The target is an HTH hxlR-type domain-containing protein from Actinomycetes: MSQDSGPTNLGGPRVCPIADALTVVGERWSLLVLRELDFGVHRFSDIQVNTGAPRETLALRLKRLEDAGLIERRQYSARPPRAEYHLTESGRDIAPVLAALRRWGERHVAPVG
The starting binder is an antibody Fv, each chain numbered sequentially from its first residue: VH: QVQLQESGPGLVAPSQSLSITCTVSGFSLTEYQVNWVRQPPGKGLEWLGMIRVNGNTNYNSALKSRLSISKDNSKSQVFLKMNSLHTDDTARYYCARDLGIGLDYWGQGTTLTVSS VL: DIVLTQSPASLSASVGETVTITCRASGNVRNFLAWYQQKQGKSPQLLVYYASFLEDGVPSRFSGSGSGTQYSLKINSLQPDDFGSYYCQHNIDYPATFGGGTKLEIK

A model of the two together, with the target as the first chain:
Amino acid sequence: MSQDSGPTNLGGPRVCPIADALTVVGERWSLLVLRELDFGVHRFSDIQVNTGAPRETLALRLKRLEDAGLIERRQYSARPPRAEYHLTESGRDIAPVLAALRRWGERHVAPVG
Amino acid sequence: QVQLQESGPGLVAPSQSLSITCTVSGFSLTEYQVNWVRQPPGKGLEWLGMIRVNGNTNYNSALKSRLSISKDNSKSQVFLKMNSLHTDDTARYYCARDLGIGLDYWGQGTTLTVSS
Amino acid sequence: DIVLTQSPASLSASVGETVTITCRASGNVRNFLAWYQQKQGKSPQLLVYYASFLEDGVPSRFSGSGSGTQYSLKINSLQPDDFGSYYCQHNIDYPATFGGGTKLEIK
């Protein structure tokens, strides 16, 4: 929902597309999950190792991203049942944001050593 | 600082095999994927293939029966192998770092000449 | 495979002119399109990614635009340093093919 206030807005937080995006990708580890999927890492355990997210938290982040339509779960084995996570078209479109974050990080944040 | 450097044999006879090594520094192959691109003399760029962080590969459709890309993360090296060389394979061969949306750093390239 | 057709194949222009190079894709690439500059004897350099984002260090007189199957690179106010070859590349899918290139010569 958009708010169309008159000449002056003295209340509440600013409403903007960045704030809207952060409701989906702004939680801890959410963008790192998307990074992993963008580079071809699809299995839960591999995503967990590469992100460092706690198991239960990773499950919640994957569910939230799936509910928002950025990722989908695909079963690739029936015996035993195994699934992978993949970017949707919407999820793939985060790629320029990930590239910008990577570059900003390289320039402005010292590597944890 | 990010660098990629290709090294290869320079001159190879037809029907033999090629091996070119891309040595990278300033970034980790566990965090970035790498592409191979070639350029015949006086011609344009031709995408050859790539290797993802997880080791999966994709290849140029016309060349895939002759190409193999692999890597050694601990040595910071990516390898291009090509079998059954012919004179049309004469080109400058580049490796390039893949941002996921573009190739932001390129090696200087190494020239391969395929000649009797 | 998606084929990229660049036009023109070659182009001569004077310093100070504005030029536009086009890249037509045989299928929708959804802005997953990059532009590269290659000066003679040098490696290619990334200019534009995701159709319209300028790589750091690239002068603002360069701009990318387009959507779907039609993309353009525009160079305002040509400088002597801008001559060389230009390539588009898509990466919506594999193989991540290049266009045939455009050679830009400055009069």
């Amino acid at each position: 929902m958009s708010q169309d206030s008159g000449p002056t807005n003295l209340g509440g937080p600013r409403v903007c597309p960045i704030a809207d995006a952060l409701t989906v990708v702004g939680e801890r580890w959410s963008l790192l999950v998307l990074r992993e999927l963008d580079f071809g890492v699809h299995r839960f355990s591999d995503i967990q190792v590469n992100t460092g997210a706690p198991r239960e938290t990773l499950a919640l982040r994957l569910k939230r991203l799936e509910d928002a339509g950025l990722i989908e779960r695909r079963q690739y084995s029936a015996r035993p049942p195994r699934a992978e996570y993949h970017l949707t078209e919407s999820g793939r479109d985060i790629a320029p944001v990930l590239a910008a974050l990577r570059r900003w990080g390289e320039r402005h944040v010292a590597p944890v050593g | 600082q990010v660098q990629l450097q290709e090294s290869g044999p320079g001159l190879v006879a037809p029907s033999q095999s090629l091996s070119i090594t891309c040595t990278v520094s300033g970034f980790s192959l566990t965090e970035y994927q790498v592409n191979w691109v070639r350029q015949p003399p006086g011609k344009g760029l031709e995408w050859l293939g790539m290797i993802r962080v997880n080791g999966n590969t994709n290849y140029n459709s016309a060349l895939k029966s002759r190409l193999s890309i692999s890597k050694d993360n601990s040595k910071s090296q990516v390898f291009l192998k090509m079998n059954s060389l012919h004179t049309d394979d004469t080109a400058r061969y580049y490796c390039a770092r893949d941002l996921g949306i573009g190739l932001d750093y390129w090696g200087q390239g190494t020239t391969l000449t395929v000649s009797s | 495979d998606i084929v990229l057709t660049q036009s023109p194949a070659s182009l001569s222009a004077s310093v100070g002119e504005t030029v536009t190079i086009t890249c037509r894709a045989s299928g929708n690439v959804r802005n997953f399109l990059a532009w590269y500059q290659q000066k003679q004897g040098k490696s290619p350099q990334l200019l534009v990614y995701y159709a319209s984002f300028l790589e750091d260090g690239v002068p603002s007189r360069f701009s990318g635009s387009g959507s779907g199957t039609q993309y353009s690179l525009k160079i305002n106010s040509l400088q002597p340093d801008d001559f060389g070859s230009y390539y588009c590349q898509h990466n919506i899918d594999y193989p991540a093919t290049f266009g045939g290139g455009t050679k830009l010569e400055i009069k």
Every structure and every verdict on binding given here was computed, and none was measured.

The first mutant carried H:Y32K, an edit in CDR-H1. The sequence containing it was predicted to bind the target far more loosely than the starting design, which remained the incumbent. H:Y32 had packed against target R102 and hydrogen-bonded to target E106; for the lysine, the model found no placement it could trust. A plausible reason is that lysine gave up the aromatic ring and set a positive charge near the target's own R102.

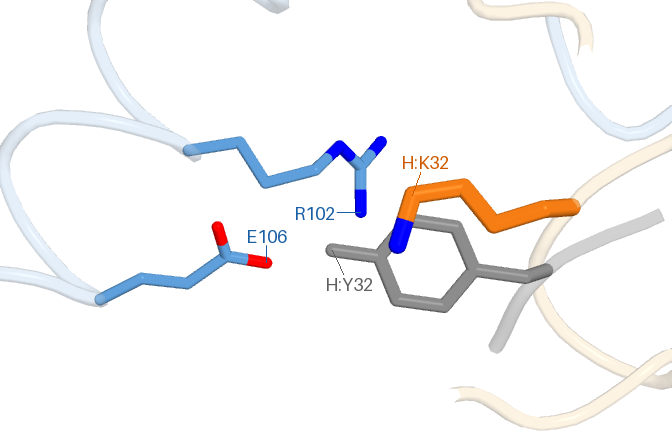
Close-up of H:Y32K with target R102 and E106, the old side chain in gray, the new one in orange and the target's residues in blue. Only one of the repeated predictions is pictured each time, with dashes for its possible hydrogen bonds; a bond that most other predictions lack is treated as absent in the text.

The next mutant paired H:N54G in CDR-H2 with H:G100S in CDR-H3. With both introduced into the binder, binding to the target was expected to improve, and the pair became the incumbent. The glycine at 54 gave up a side-chain hydrogen bond to the backbone of target G40, keeping only slight contact with target F39 and V41. The serine at 100 gained hydrogen bonds to target D38 and R92, where glycine had made only marginal contact. The new polar bonds probably helped, but the edits were never separated, so neither can claim the gain.

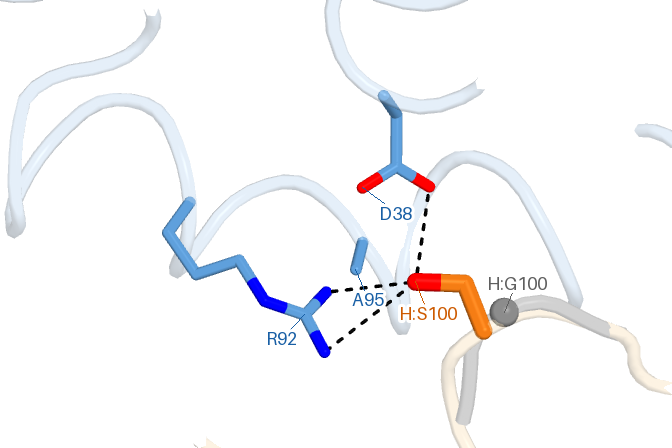
Close-up of H:G100S with target D38, R92 and A95.

H:N56Y came next, also in CDR-H2. Looking at this edit, the predicted verdict was strongly unfavorable, and the incumbent stood. The side chain of H:N56 had hydrogen-bonded to the backbone of target G40, whereas the tyrosine could not be placed reliably. Its much larger ring may simply not have fitted where the compact amide did.

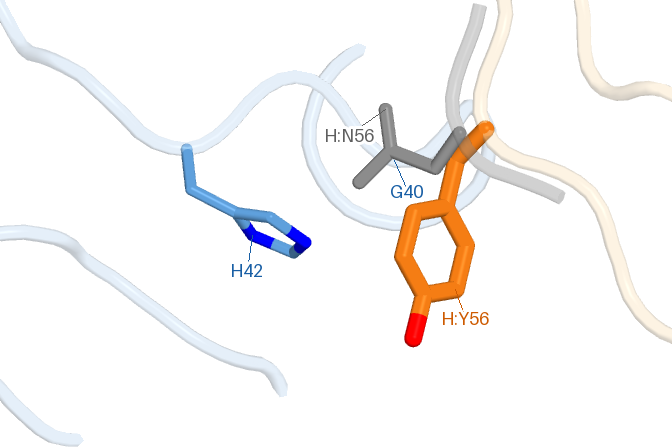
Close-up of H:N56Y with target G40 and H42.

Two light-chain edits followed together: L:R30K in CDR-L1 and L:Y49D in the framework. Introduced into the incumbent, they produced a large predicted loss in binding, so neither was kept. L:R30 had packed on target E89, hydrogen-bonded to its backbone and formed a salt bridge with target D93; L:Y49 had only grazed target R103. Neither replacement was placed with any confidence. Lysine keeps arginine's charge but has fewer groups for hydrogen bonding, which may have mattered, though the contacts cannot say which edit did the harm.

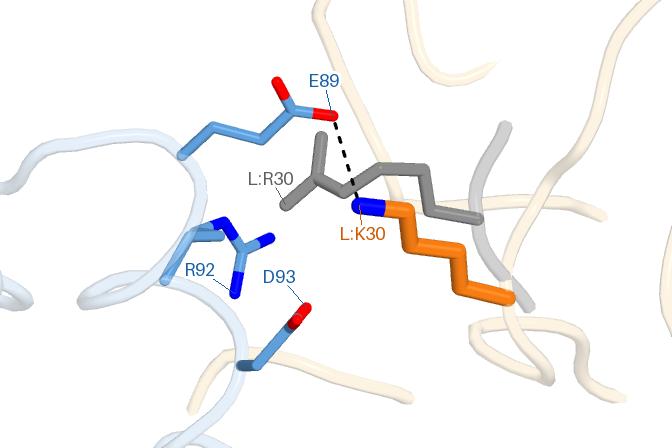
Close-up of L:R30K with target E89, R92 and D93.

L:F32W, in CDR-L1, enlarged one aromatic side chain into another. The variant's affinity for the target was predicted to decrease, and the incumbent was retained. L:F32 had packed on target R92; the tryptophan packed on both R92 and A95 and added a hydrogen bond to target D93. Nearby, the backbone of L:I92 gained a hydrogen bond to target R92 while that of H:S100 lost one. These contacts do not explain the loss, although the extra bulk may have strained the surrounding fit.

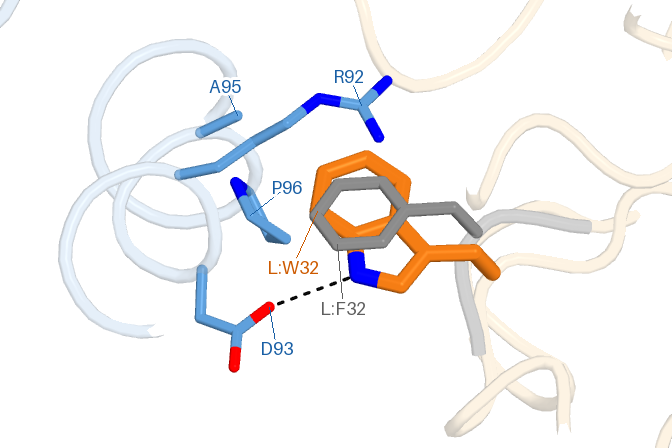
Close-up of L:F32W with target R92, D93, A95 and P96.

H:E31D shortened an acidic side chain in CDR-H1. The sequence containing it was predicted to bind the target about as tightly as the incumbent, which was left as it was. The glutamate had made only faint contact with target F39 and R102, and the aspartate touched F39 just as lightly. With the charge unchanged and so little contact at stake, a flat result is unsurprising.

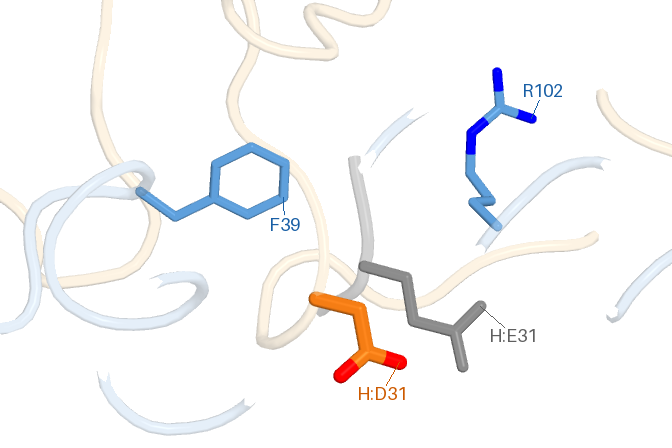
Close-up of H:E31D with target F39 and R102.

H:E31I then replaced the same glutamate with a nonpolar residue. With this edit introduced, binding to the target was expected to improve, and H:I31 joined the incumbent. In the model, the backbone at this position now hydrogen-bonded to target R102. Since that bond does not come from the side chain, isoleucine's part is uncertain; a nonpolar group may suit the neighborhood of F39 better than an acid does.

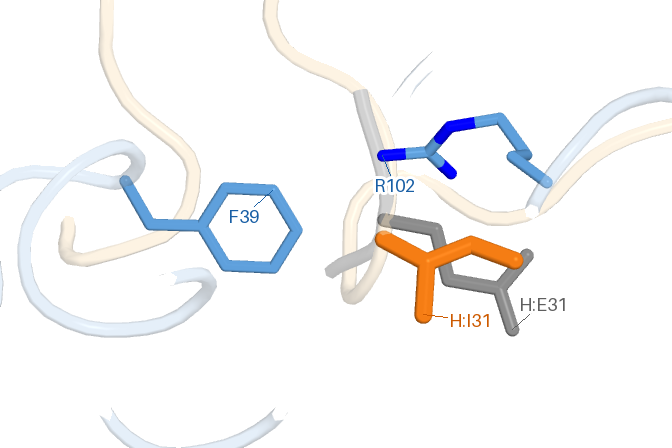
Close-up of H:E31I with target F39 and R102.

The following mutant combined H:S100V in CDR-H3 with L:Y50F in CDR-L2. Looking at the pair, the predicted verdict was unfavorable, and the incumbent kept both original residues. H:S100 had hydrogen-bonded to target D38 and R92, while the valine only packed on D38. L:Y50 and its phenylalanine replacement both packed on target P96. Valine's inability to hydrogen-bond through its side chain is the likelier cause, but the two edits were not tested apart.

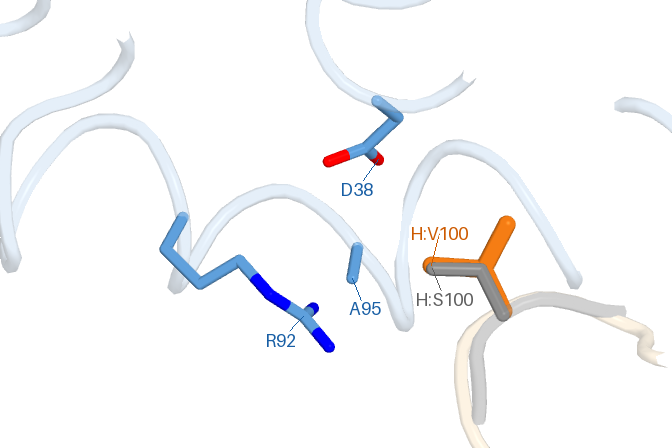
Close-up of H:S100V with target D38, R92 and A95.

H:R52W exchanged a charged side chain in CDR-H2 for a broad aromatic one. Introduced into the incumbent, it produced a predicted gain in binding to the target and was carried forward. Both residues packed on target F39 and G40. Around the tryptophan, the side chain of H:Q33 gained a hydrogen bond to the backbone of target D38 and H:L99 packed on target A99 and R103, while H:S100 lost its bonds to target R92. An aromatic partner for F39 is a reasonable explanation for the gain.

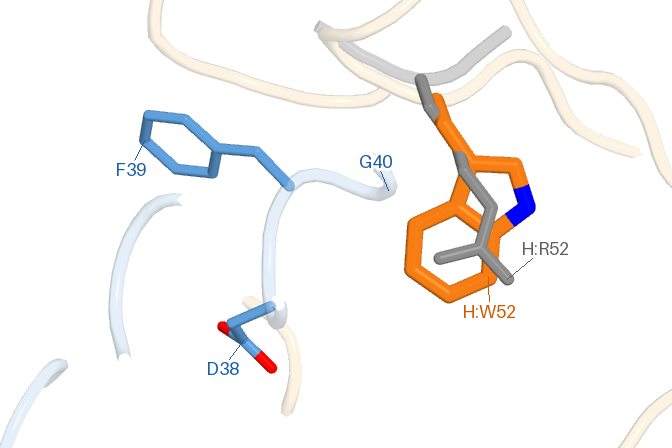
Close-up of H:R52W with target D38, F39 and G40.

H:I101E in CDR-H3 was then joined with L:Y49I in the light-chain framework. The variant's affinity for the target was predicted to decrease sharply, and both edits were dropped. H:I101 had packed on target A95, P96 and A99; the glutamate instead formed a salt bridge with target R102. The whole binder shifted in the model, and H:I31 and H:Y32 lost their contacts with R102 and E106. L:I49 grazed target R103 much as the tyrosine had. Most likely, an acid was poorly suited to the nonpolar patch, whatever it gained from R102.

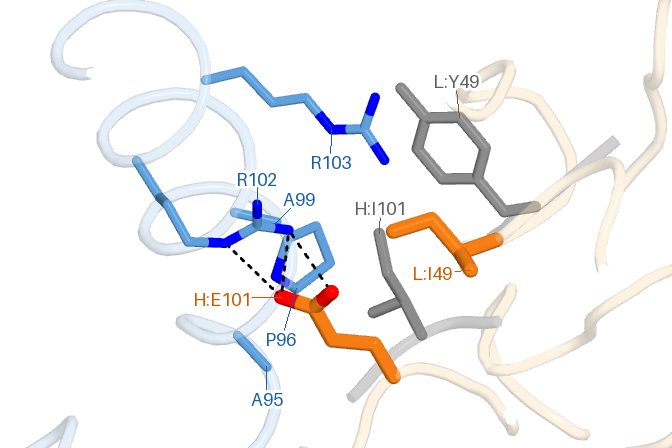
Close-up of H:I101E and L:Y49I with target A95, P96, A99, R102 and R103.

H:Y32M returned to the CDR-H1 tyrosine. The sequence containing it was predicted to bind the target far more loosely than the incumbent, which kept H:Y32. The methionine packed on target F39 and R102 but lost the tyrosine's hydrogen bond to target E106. H:R97 picked up a salt bridge with E106, yet H:Q33 lost its bond to the backbone of D38 and H:I31 its backbone bond to R102. As with lysine, the replacement lacked an aromatic ring and a hydroxyl, and that may be the common fault.

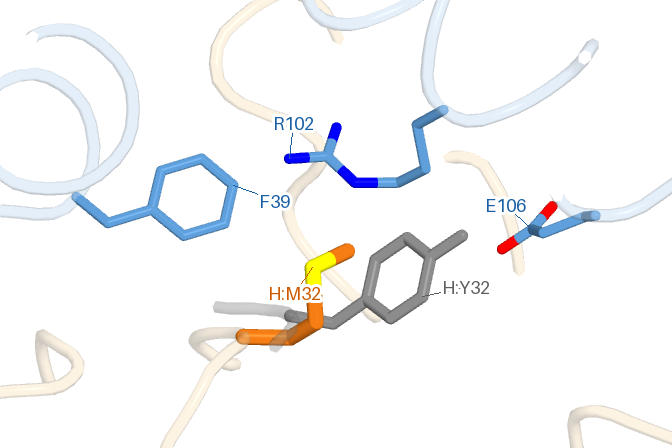
Close-up of H:Y32M with target F39, R102 and E106.

H:I101T, in CDR-H3, traded isoleucine for a smaller, more polar residue. With this edit introduced, binding to the target was expected to weaken, and H:I101 stayed. The isoleucine had packed on target A95, P96 and A99; the threonine reached only the first two. Less nonpolar surface against this patch probably accounts for the loss.

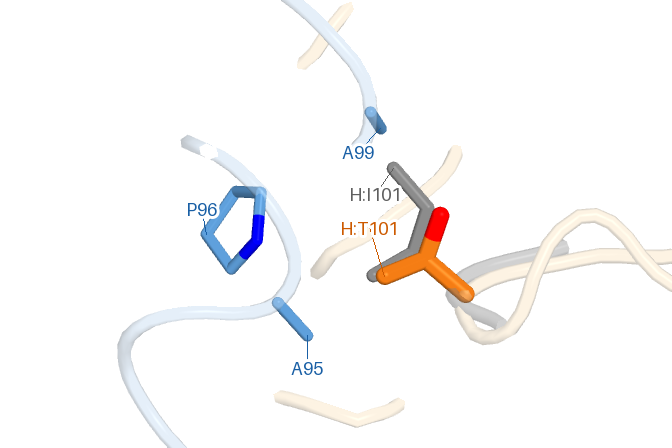
Close-up of H:I101T with target A95, P96 and A99.

H:L99F put an aromatic ring in CDR-H3. Looking at this edit, the predicted verdict was favorable, and H:F99 entered the incumbent. Leucine and phenylalanine both packed on target A99 and R103, so the list of contacts does not itself explain the gain. The larger ring may have covered more of the same surface.

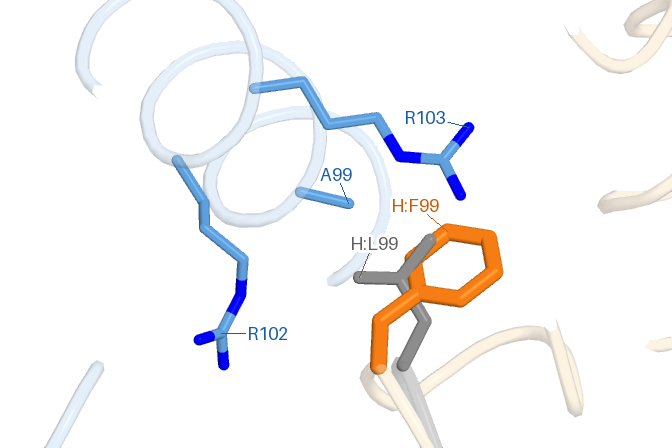
Close-up of H:L99F with target A99, R102 and R103.

Two CDR-H1 edits, H:I31D and H:Q33L, were tried together. Introduced into the incumbent, they produced a predicted loss in binding to the target, and neither was kept. The aspartate only brushed target F39, without the backbone bond to R102 seen at H:I31. The leucine packed on F39 but could not replace the glutamine's hydrogen bond to the backbone of D38. H:G54 and H:N56 also lost hydrogen bonds to F39 and G40. Lost polar contacts probably contributed, but the share of each edit is unknown.

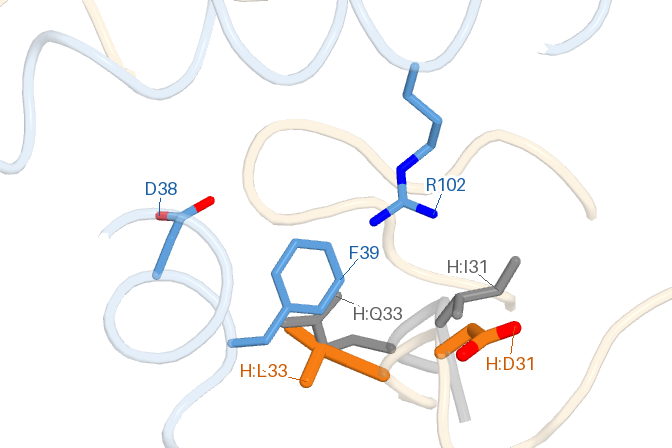
Close-up of H:Q33L and H:I31D with target D38, F39 and R102.

H:W52V cut the CDR-H2 tryptophan down to a small aliphatic side chain. The variant's affinity for the target was predicted to fall sharply, and H:W52 was retained. The valine still packed on target F39 but no longer on G40. Hydrogen bonds from H:Q33, H:V53 and H:N56 to D38, F39 and G40 disappeared as well. Valine was probably too small to cover this surface.

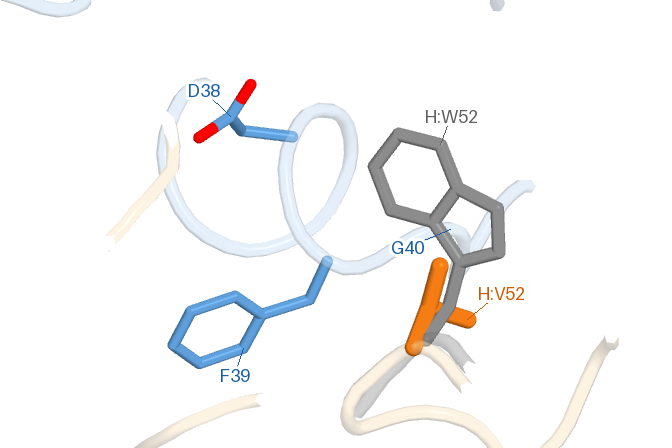
Close-up of H:W52V with target D38, F39 and G40.

L:N91W placed a bulky aromatic in CDR-L3. The sequence containing it was predicted to bind the target far more loosely, leaving the incumbent in place. The backbone at this position hydrogen-bonded to target R92 both before and after, and H:Y32 even gained a hydrogen bond to target R102. However, H:F99 no longer packed on R103, nor H:I101 on A95. The likeliest problem is the tryptophan's size, which may have pushed the neighboring loops out of place.

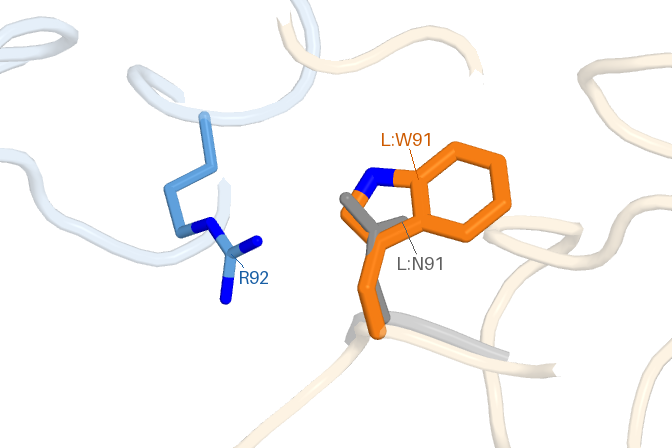
Close-up of L:N91W with target R92.

H:N56D changed the CDR-H2 asparagine to an acid of similar size. With this edit introduced, binding to the target was expected to stay about the same, and the incumbent did not change. The asparagine's hydrogen bond to the backbone of G40 was lost, and the aspartate merely touched that residue. That bond therefore seems to have contributed little by itself.

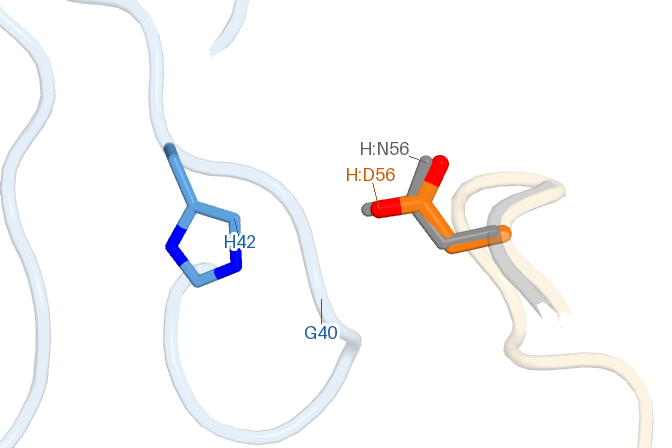
Close-up of H:N56D with target G40 and H42.

The overall best design was thus the incumbent carrying H:E31I, H:R52W, H:N54G, H:L99F and H:G100S, predicted to bind far better than the starting Fv: VH: QVQLQESGPGLVAPSQSLSITCTVSGFSLTIYQVNWVRQPPGKGLEWLGMIWVGGNTNYNSALKSRLSISKDNSKSQVFLKMNSLHTDDTARYYCARDFSIGLDYWGQGTTLTVSS VL: DIVLTQSPASLSASVGETVTITCRASGNVRNFLAWYQQKQGKSPQLLVYYASFLEDGVPSRFSGSGSGTQYSLKINSLQPDDFGSYYCQHNIDYPATFGGGTKLEIK

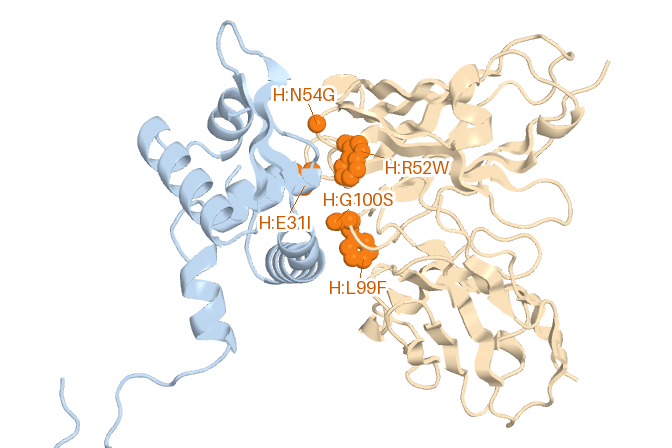
The whole final complex, with the target in pale blue, the binder in pale orange and the side chains that differ from the start as orange spheres.

For this target, the predictions favor a heavy chain that sets aromatic and nonpolar side chains against a surface of mixed character. H:32 wants tyrosine, which packs on R102 and hydrogen-bonds to E106; lysine and methionine both fared far worse. H:52 wants a broad aromatic over F39 and G40, since tryptophan outdid both arginine and valine. H:101 should stay nonpolar and large enough to cover A95, P96 and A99: threonine weakened it, and glutamate failed in a paired mutant. Phenylalanine is favored over leucine at H:99, and isoleucine over glutamate at H:31.

Other preferences are less certain. Serine at H:100, facing D38, was only ever tested alongside other edits, as were glutamine at H:33 and arginine at L:30, which sits between E89 and D93. H:56 tolerates asparagine or aspartate but not tyrosine. In the light chain, L:32 prefers phenylalanine to tryptophan, and L:91 should stay small, leaving its backbone to meet R92. The modelled salt bridges from H:D104 and L:E55 to R103, and from L:D56 to R107, suit the target's basic surface, but those residues were never varied. The main things to avoid are added bulk at L:32, L:91 and H:56, lost aromatic surface at H:32 and H:52, and polar or charged groups against the A95, P96 and A99 patch.